A binder for this site has to cover a largely nonpolar, helical surface while satisfying the acidic side chains set into it. Burying hydrophobic groups is favorable, but a carboxylate taken out of water needs a charged or hydrogen-bonding partner in return. The target is a type IV restriction endonuclease Mrr domain-containing protein from Meiothermus, or possibly one domain of it.

Target sequence: MQPTDATPGVNLKGFLRYVAGLLNRCPYWVASLAPDQSYALAQSPTGVRYLLHVEAQTPTHEDALQAVLTAQQIHHAQEVILVALNGQYSPWFRALAKAQGVHLWTLEEVDYLVMAADLESNTPLAYLGLEVRPPKTTLVQEPAPARQATQGF

Starting minibinder, 79 residues: SEKERLAERFRRVILKAAKKYFGVSEEKAEKVFKRQKKALFRLPNLEQIKEFLDKFEEEVDKGEFSSSTKFYFEISFRQ

A model of the two together, with the target as the first chain:
Amino acid sequence: MQPTDATPGVNLKGFLRYVAGLLNRCPYWVASLAPDQSYALAQSPTGVRYLLHVEAQTPTHEDALQAVLTAQQIHHAQEVILVALNGQYSPWFRALAKAQGVHLWTLEEVDYLVMAADLESNTPLAYLGLEVRPPKTTLVQEPAPARQATQGF
Amino acid sequence: SEKERLAERFRRVILKAAKKYFGVSEEKAEKVFKRQKKALFRLPNLEQIKEFLDKFEEEVDKGEFSSSTKFYFEISFRQ
């Protein structure tokens, strides 16, 4: 199973590092690359574990979903996000991903993450269905920008 | 309207960045604007929209893009 393929002109590992960096700017999120650098691993403010995988182009075959679901099990993630940098997911592929519990993103979704990171606010992540609940003591405003202490993910 | 003014402001800043720092065509910059505009106006209120634009415009005006910002624009313009 090959979660990353050589795709001309696209820096997929660089993209995964970028997304992990965006998440680390969001309050109480922590994120990093998996040791093999084939996936990003993240933990939400309440401890929900996410696996992120990126493809250069929208996949059209169920093998892509099977691959990320296998990676989910290996890395003990509770949620899975598959990002495609180009193209559109077909209605059939969206239905299959929904049935298997896989979030499908394109750069439209990543724009929300960029905004969350730049605003240092988890509110834009709610539009993506991600955990956005702040710690109980900060319900009225977002925490001040800060580097969060990292627990293992 | 306020929304139209904010959209035009966002467009100007993206086009400025595209031309001045990335050397990409107006056509590509316009596509990125239209995609990112959708996300911008899904923010829950005008205060957050303005805050994002203020931070983004400052970065473009100073020309001191973080490596993150530069990377995302390069990916976006490659579309």

All structures and binding changes here are computed predictions, and none has been confirmed by measurement.

At the start, the binder's second helix lies across target E108, D111, Y112 and M115. Its third helix meets target D118 and L119, and its fourth covers the patch around target F15 and Y18. Each round edits the current lead, meaning the best design so far.

## Round 1: S76M

With S76M, in the fourth helix, the design is predicted to bind much more weakly. The serine only grazes target L107, and the methionine variant cannot be placed reliably on the target. The longer side chain may lack room, though no dependable contacts show this. The starting design remains the current lead.

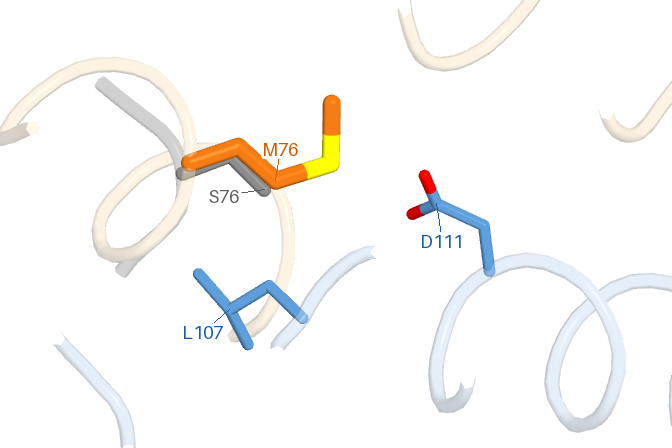
Binder edit S76M is shown with the old side chain in gray, the new one in orange, and target L107 and D111 in blue. Throughout, dashed lines are the polar contacts of just the one model drawn; the text counts only contacts that most of the models share.

## Round 2: S68I

S68I, earlier in the same helix, gives much weaker predicted binding and is dropped. Serine rests against target Y18, while isoleucine touches both Y18 and L22. Nearby, binder Y72 loses its hydrogen bond to the backbone of target L107. A bulky, branched residue may shift the way the helix sits, so an added hydrophobic contact need not be a gain.

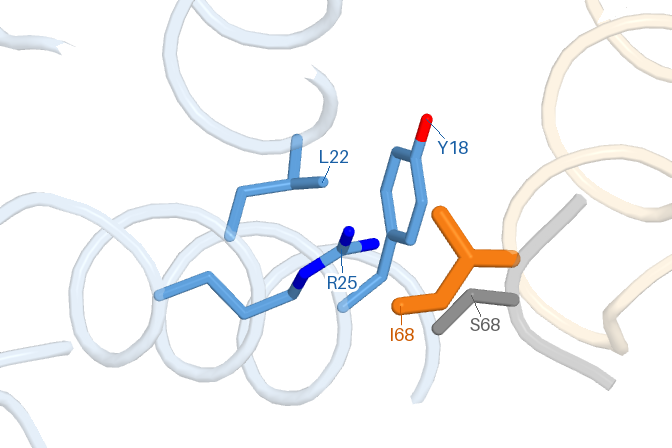
S68I is shown beside target Y18, L22 and R25.

## Round 3: R35L and E51V

R35L in the second helix and E51V in the third are together predicted to weaken binding greatly, and neither is kept. Binder R35 lies against target L107 and E108 and forms a salt bridge with D111, while binder E51 touches target L119. The variant has no trustworthy bound arrangement. Removing the positive partner of D111 is a plausible cause, but the two edits cannot be separated.

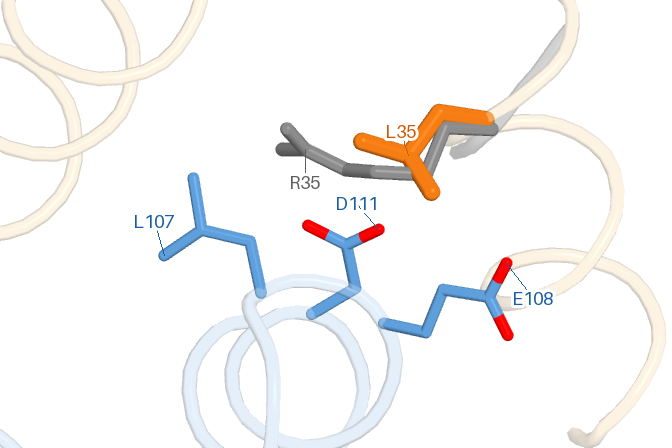
R35L, with the variant laid onto the earlier design's pose, appears with target L107, E108 and D111.

## Round 4: Y72F

The Y72F variant, altered in the fourth helix, is predicted to bind far more weakly and is set aside. Phenylalanine keeps the ring's contacts with target Y18, V110 and V114. Lacking a hydroxyl, however, it loses the hydrogen bonds to the target D111 side chain and to the backbone of L107 and D111. Since the packing survives, the hydroxyl appears to matter, probably by satisfying polar groups that binding shields from water.

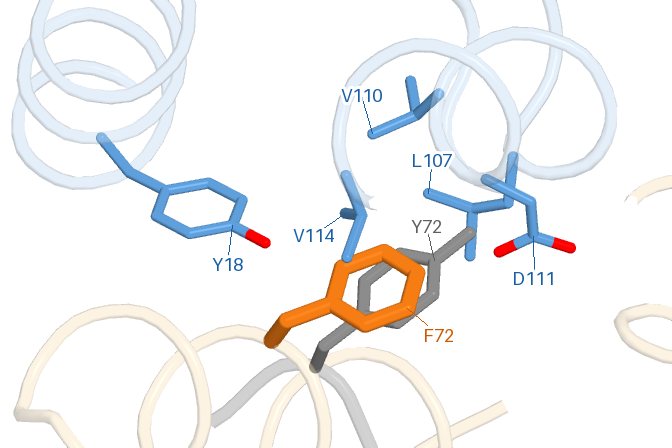
Y72F is drawn among target Y18, L107, V110, D111 and V114.

## Round 5: F71W and I75L

Combining F71W and I75L in the fourth helix makes predicted binding much weaker, and both are discarded. Tryptophan keeps the phenylalanine's contacts with target G14 and F15 but trades Y18 for V10. Leucine stays on target F15 and trades L107 for V10. Binder Y72 now presses against target D111 but loses its hydrogen bonds to the target backbone. The pattern suggests a displaced helix, for which either edit could be responsible.

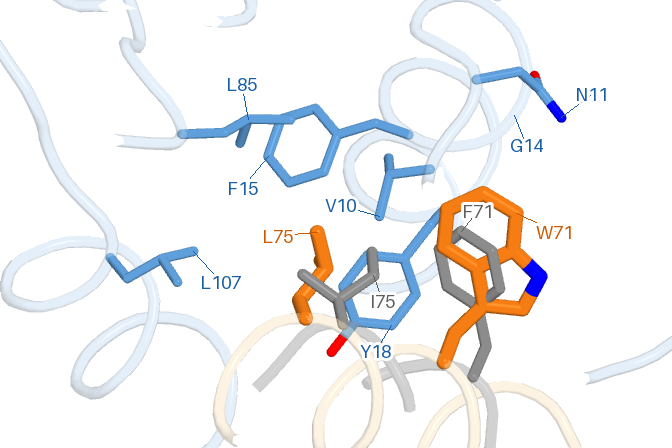
F71W and I75L are shown with target residues including V10, G14, F15, Y18 and L107.

## Round 6: R35M and R42H

With R35M and R42H, both in the second helix, the binder is expected to bind much more weakly, so the current lead stands. Binder R35 supplies the salt bridge to target D111. Binder R42 lies on target Y112 and has a backbone hydrogen bond with Y127. No reliable complex emerges for the variant. As in round 3, the charge at position 35 is gone, but a second edit again clouds the explanation.

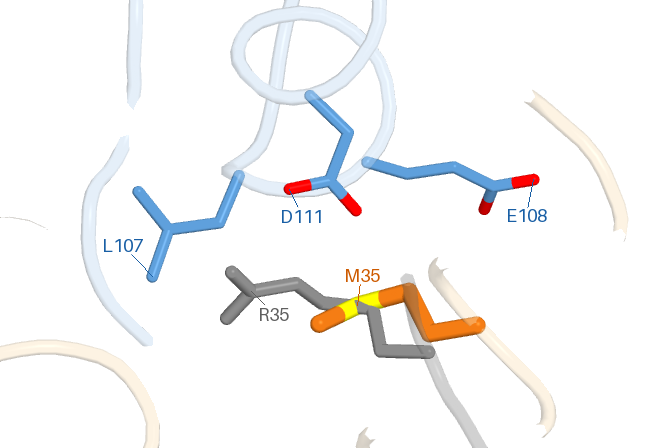
R35M is shown near target L107, E108 and D111.

## Round 7: A39G and R42Q

A39G and R42Q, also in the second helix, produce a large drop in predicted affinity and are not retained. Alanine nestles among target D111, Y112 and M115, whereas glycine only brushes the last two. Glutamine preserves the arginine's contacts and adds packing and a hydrogen bond with target Y127. Binder Y72 loses its bond to the backbone of target D111. Glycine may leave a gap and loosen the helix, although the lost charge at position 42 could also contribute.

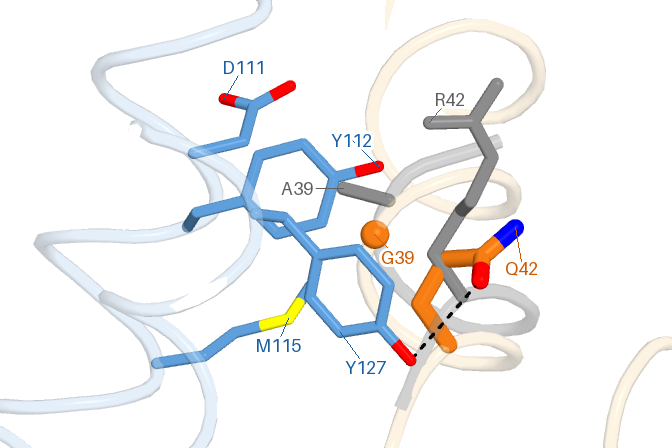
A39G and R42Q appear with target D111, Y112, M115 and Y127.

## Round 8: A39L

Carrying A39L alone, the design is predicted to bind much more weakly, and alanine stays. Its methyl group fits between target D111, Y112 and M115, while the leucine variant finds no convincing placement. Where helices approach closely, a larger side chain can wedge them apart, which is a likely reading here.

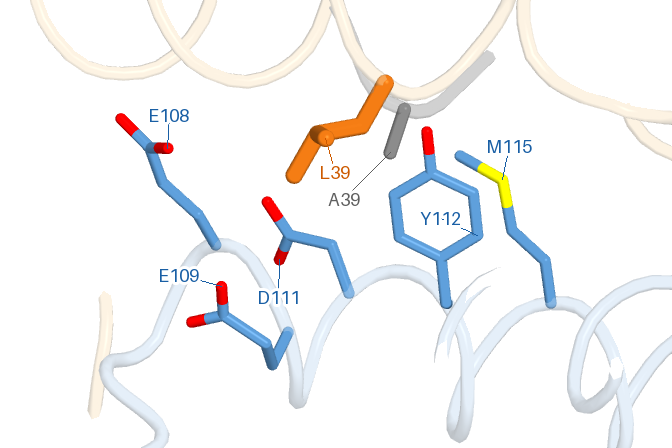
A39L is overlaid on the earlier design's pose, beside target E108, D111, Y112 and M115.

## Round 9: F71L

F71L, in the fourth helix, yields a design predicted to bind more tightly, and it becomes the current lead. Leucine retains target G14 and F15, gives up Y18 and picks up N11. Binder I75 also gains a contact with target L85. A smaller hydrophobic residue may let the helix settle more comfortably, consistent with the poor showing of the tryptophan-containing pair.

Binder Y72 loses its hydrogen bonds to the backbone of target L107 and D111 here too. Those bonds therefore seem dispensable, and its bond to the D111 side chain becomes the likelier explanation for round 4.

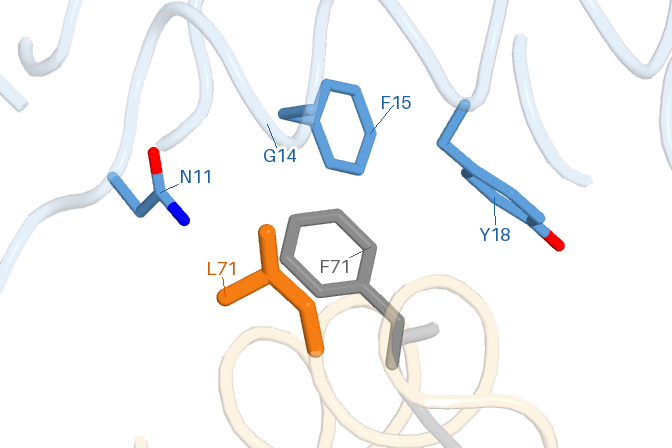
F71L is drawn with target N11, G14, F15 and Y18.

## Round 10: P44L

P44L, in the loop between the second and third helices, sharply weakens predicted binding and is rejected. Proline touches target T123, and the leucine variant's position on the target is uncertain. Because proline restricts the backbone, it may help to shape the turn between two helices that both face the target.

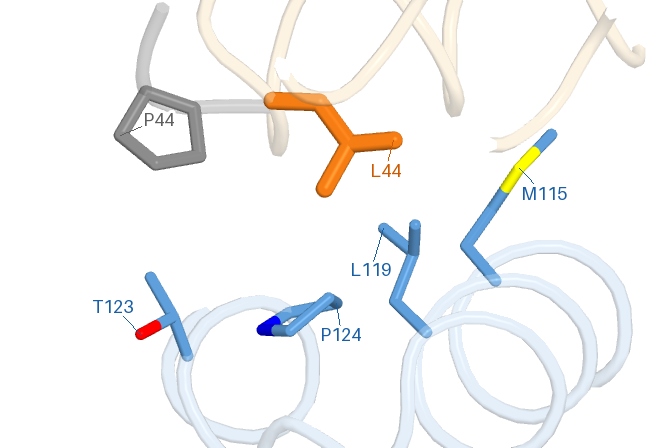
P44L, superimposed on the earlier design's pose, is shown with target M115, L119, T123 and P124.

## Round 11: L40M

After L40M, in the second helix, the design is predicted to bind more weakly, so leucine is kept. Both side chains rest on target M115. Elsewhere, binder Q48 and Q79 gain contacts with target L119 and L107 respectively, while binder Q36 loses target D111. These changes do not clearly explain the result, though a flexible methionine may cost more to hold in place.

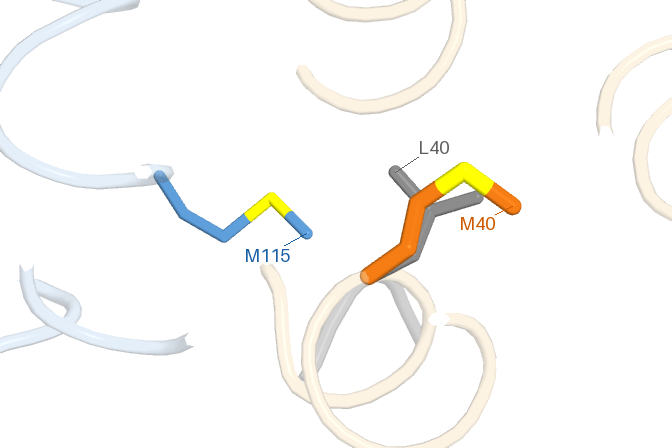
L40M is shown next to target M115.

## Round 12: Q79M

Weaker binding is predicted for Q79M, at the binder's C terminus, and the edit is dropped. Glutamine and methionine both merely skim target L85, N86 and L107. The differences lie elsewhere: binder L71 exchanges target N11 and G14 for Y18, binder Y72 loses target V110, and binder R78 gains target P8. The edit seems to disturb the fourth helix without securing any firm packing of its own.

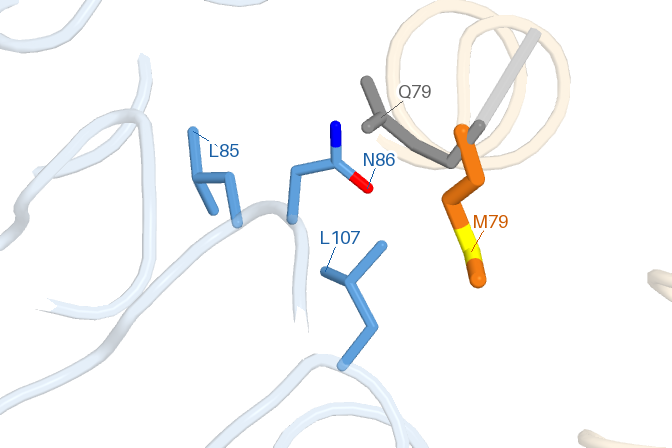
Q79M appears with target L85, N86 and L107.

## Round 13: A39M

The A39M variant is predicted to bind far more weakly than the current lead, which is unchanged. In place of alanine's close fit against target D111, Y112 and M115, there is no dependable bound structure. Methionine is unbranched and more adaptable than leucine, so the obstacle is probably size itself.

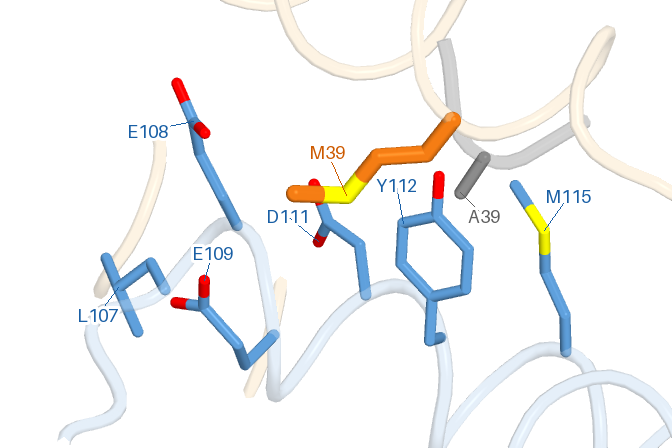
A39M is drawn with target residues including E108, D111, Y112 and M115.

## Round 14: A39L

A39L, now made on the design carrying F71L, is again predicted to weaken binding greatly and is discarded. Once more the variant cannot be positioned with confidence. The change in the fourth helix apparently opens no extra room where alanine meets target D111, Y112 and M115.

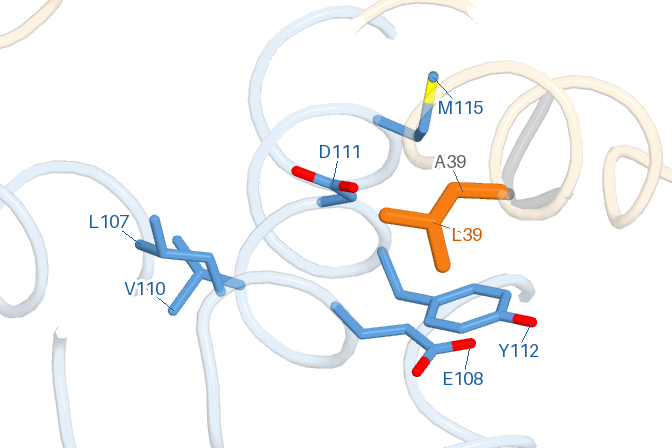
A39L is laid onto the earlier design's pose, near target L107, D111, Y112 and M115.

## Round 15: A17L and L43S

With A17L and L43S together, the design is predicted to bind more tightly, and both join F71L in the current lead. Position 17, in the first helix, has no persistent target contact before or after. In the loop following the second helix, L43 lies against target L119 and P124, whereas serine only just reaches L119.

The surrounding contacts rearrange. Binder R35, L40 and R42 gain packing against target D111, L119 and P124 respectively. R42 loses its backbone hydrogen bond with target Y127, and binder P44 and E51 leave target T123 and L119. A smaller loop residue might let the second helix sit closer, or L17 might alter the binder's own packing. Neither edit is tested alone, so the credit belongs to the pair.

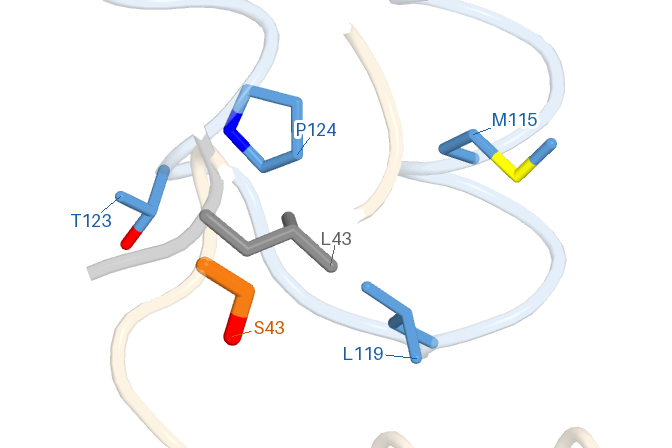
L43S is shown with target M115, L119, T123 and P124.

## Round 16: S68G

Tighter binding is predicted for S68G, in the fourth helix, and it is carried into the current lead. Serine sits against target Y18, while glycine hardly contacts it, and no new interaction accounts for the gain. Read alongside the isoleucine of round 2, this suggests that bulk near Y18 is a burden. Glycine usually destabilizes a helix, but relief of crowding may outweigh that cost here.

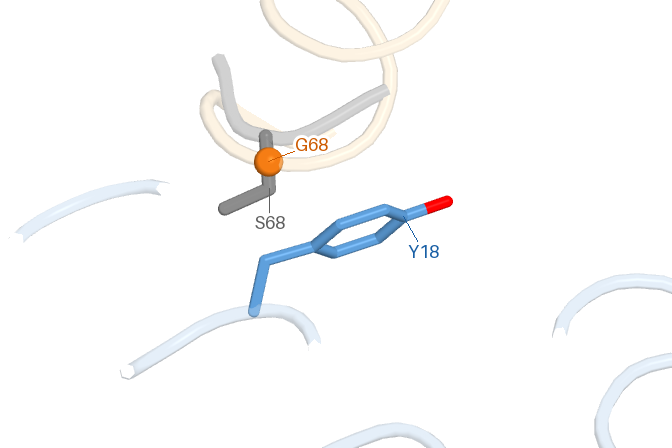
S68G is drawn beside target Y18.

## Round 17: Q36H

Q36H, in the second helix, gives a design predicted to bind much more weakly, and glutamine is retained. Glutamine lies against target M115, whereas histidine makes only glancing contact with D111 and M115. A rigid ring may follow this surface less well than a flexible chain, though the lost contact alone hardly explains so large a change.

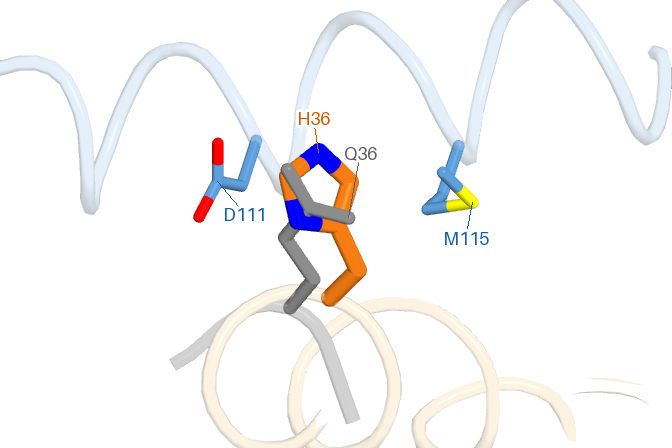
Q36H appears with target D111 and M115.

## The final design and what the target wants

The best design overall is the one from round 16, carrying A17L, L43S, S68G and F71L. It is predicted to bind much more tightly than the starting design, and its interface is modelled with confidence.

Final sequence: SEKERLAERFRRVILKLAKKYFGVSEEKAEKVFKRQKKALFRSPNLEQIKEFLDKFEEEVDKGEFSSGTKLYFEISFRQ

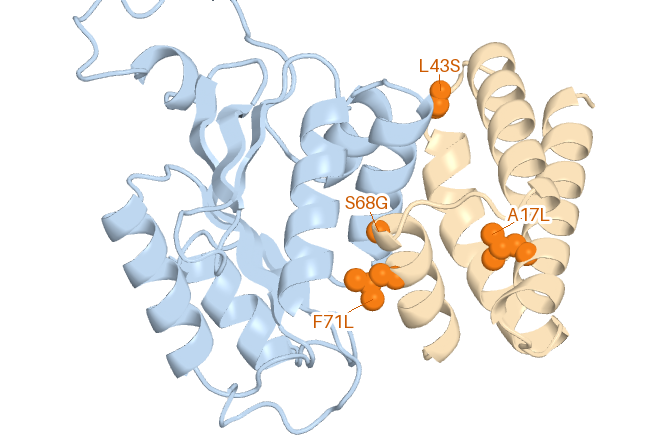
The whole final complex is shown with the target in pale blue, the binder in pale orange and the side chains that differ from the start as orange spheres.

The predictions favor a binder that gives the target's acidic residues polar partners. Target D111 takes a salt bridge from binder R35 and a hydrogen bond from binder Y72, while target E108 pairs with binder K38. The case for tyrosine at 72 is the most direct, because its hydroxyl is removed in isolation. R35 is changed only alongside other edits, and K38 is untested.

Around these polar contacts, the modelled interface relies on well-fitted hydrophobic side chains. Binder L40 and F52 cover the region of target M115, D118 and L119. Binder L71 and I75 share target F15, and the Y72 ring lies against target Y18, V110 and V114. Leucine is favored over methionine at 40 and over phenylalanine at 71. Long polar residues complete the interface: binder Q36 rests on target M115, R42 packs and hydrogen-bonds with target Y112, and Q79 bonds to the backbone of target L85.

Where space seems limited, the predictions favor small residues, with alanine at binder position 39 and glycine at 68. In the loop they favor proline at 44, and serine at 43 when paired with leucine at 17. They argue against added bulk at 39, 68 or 76, histidine at 36, methionine at 79, and edits that deprive target D111 of its partners. On this surface, a larger or greasier side chain is no assurance of tighter predicted binding.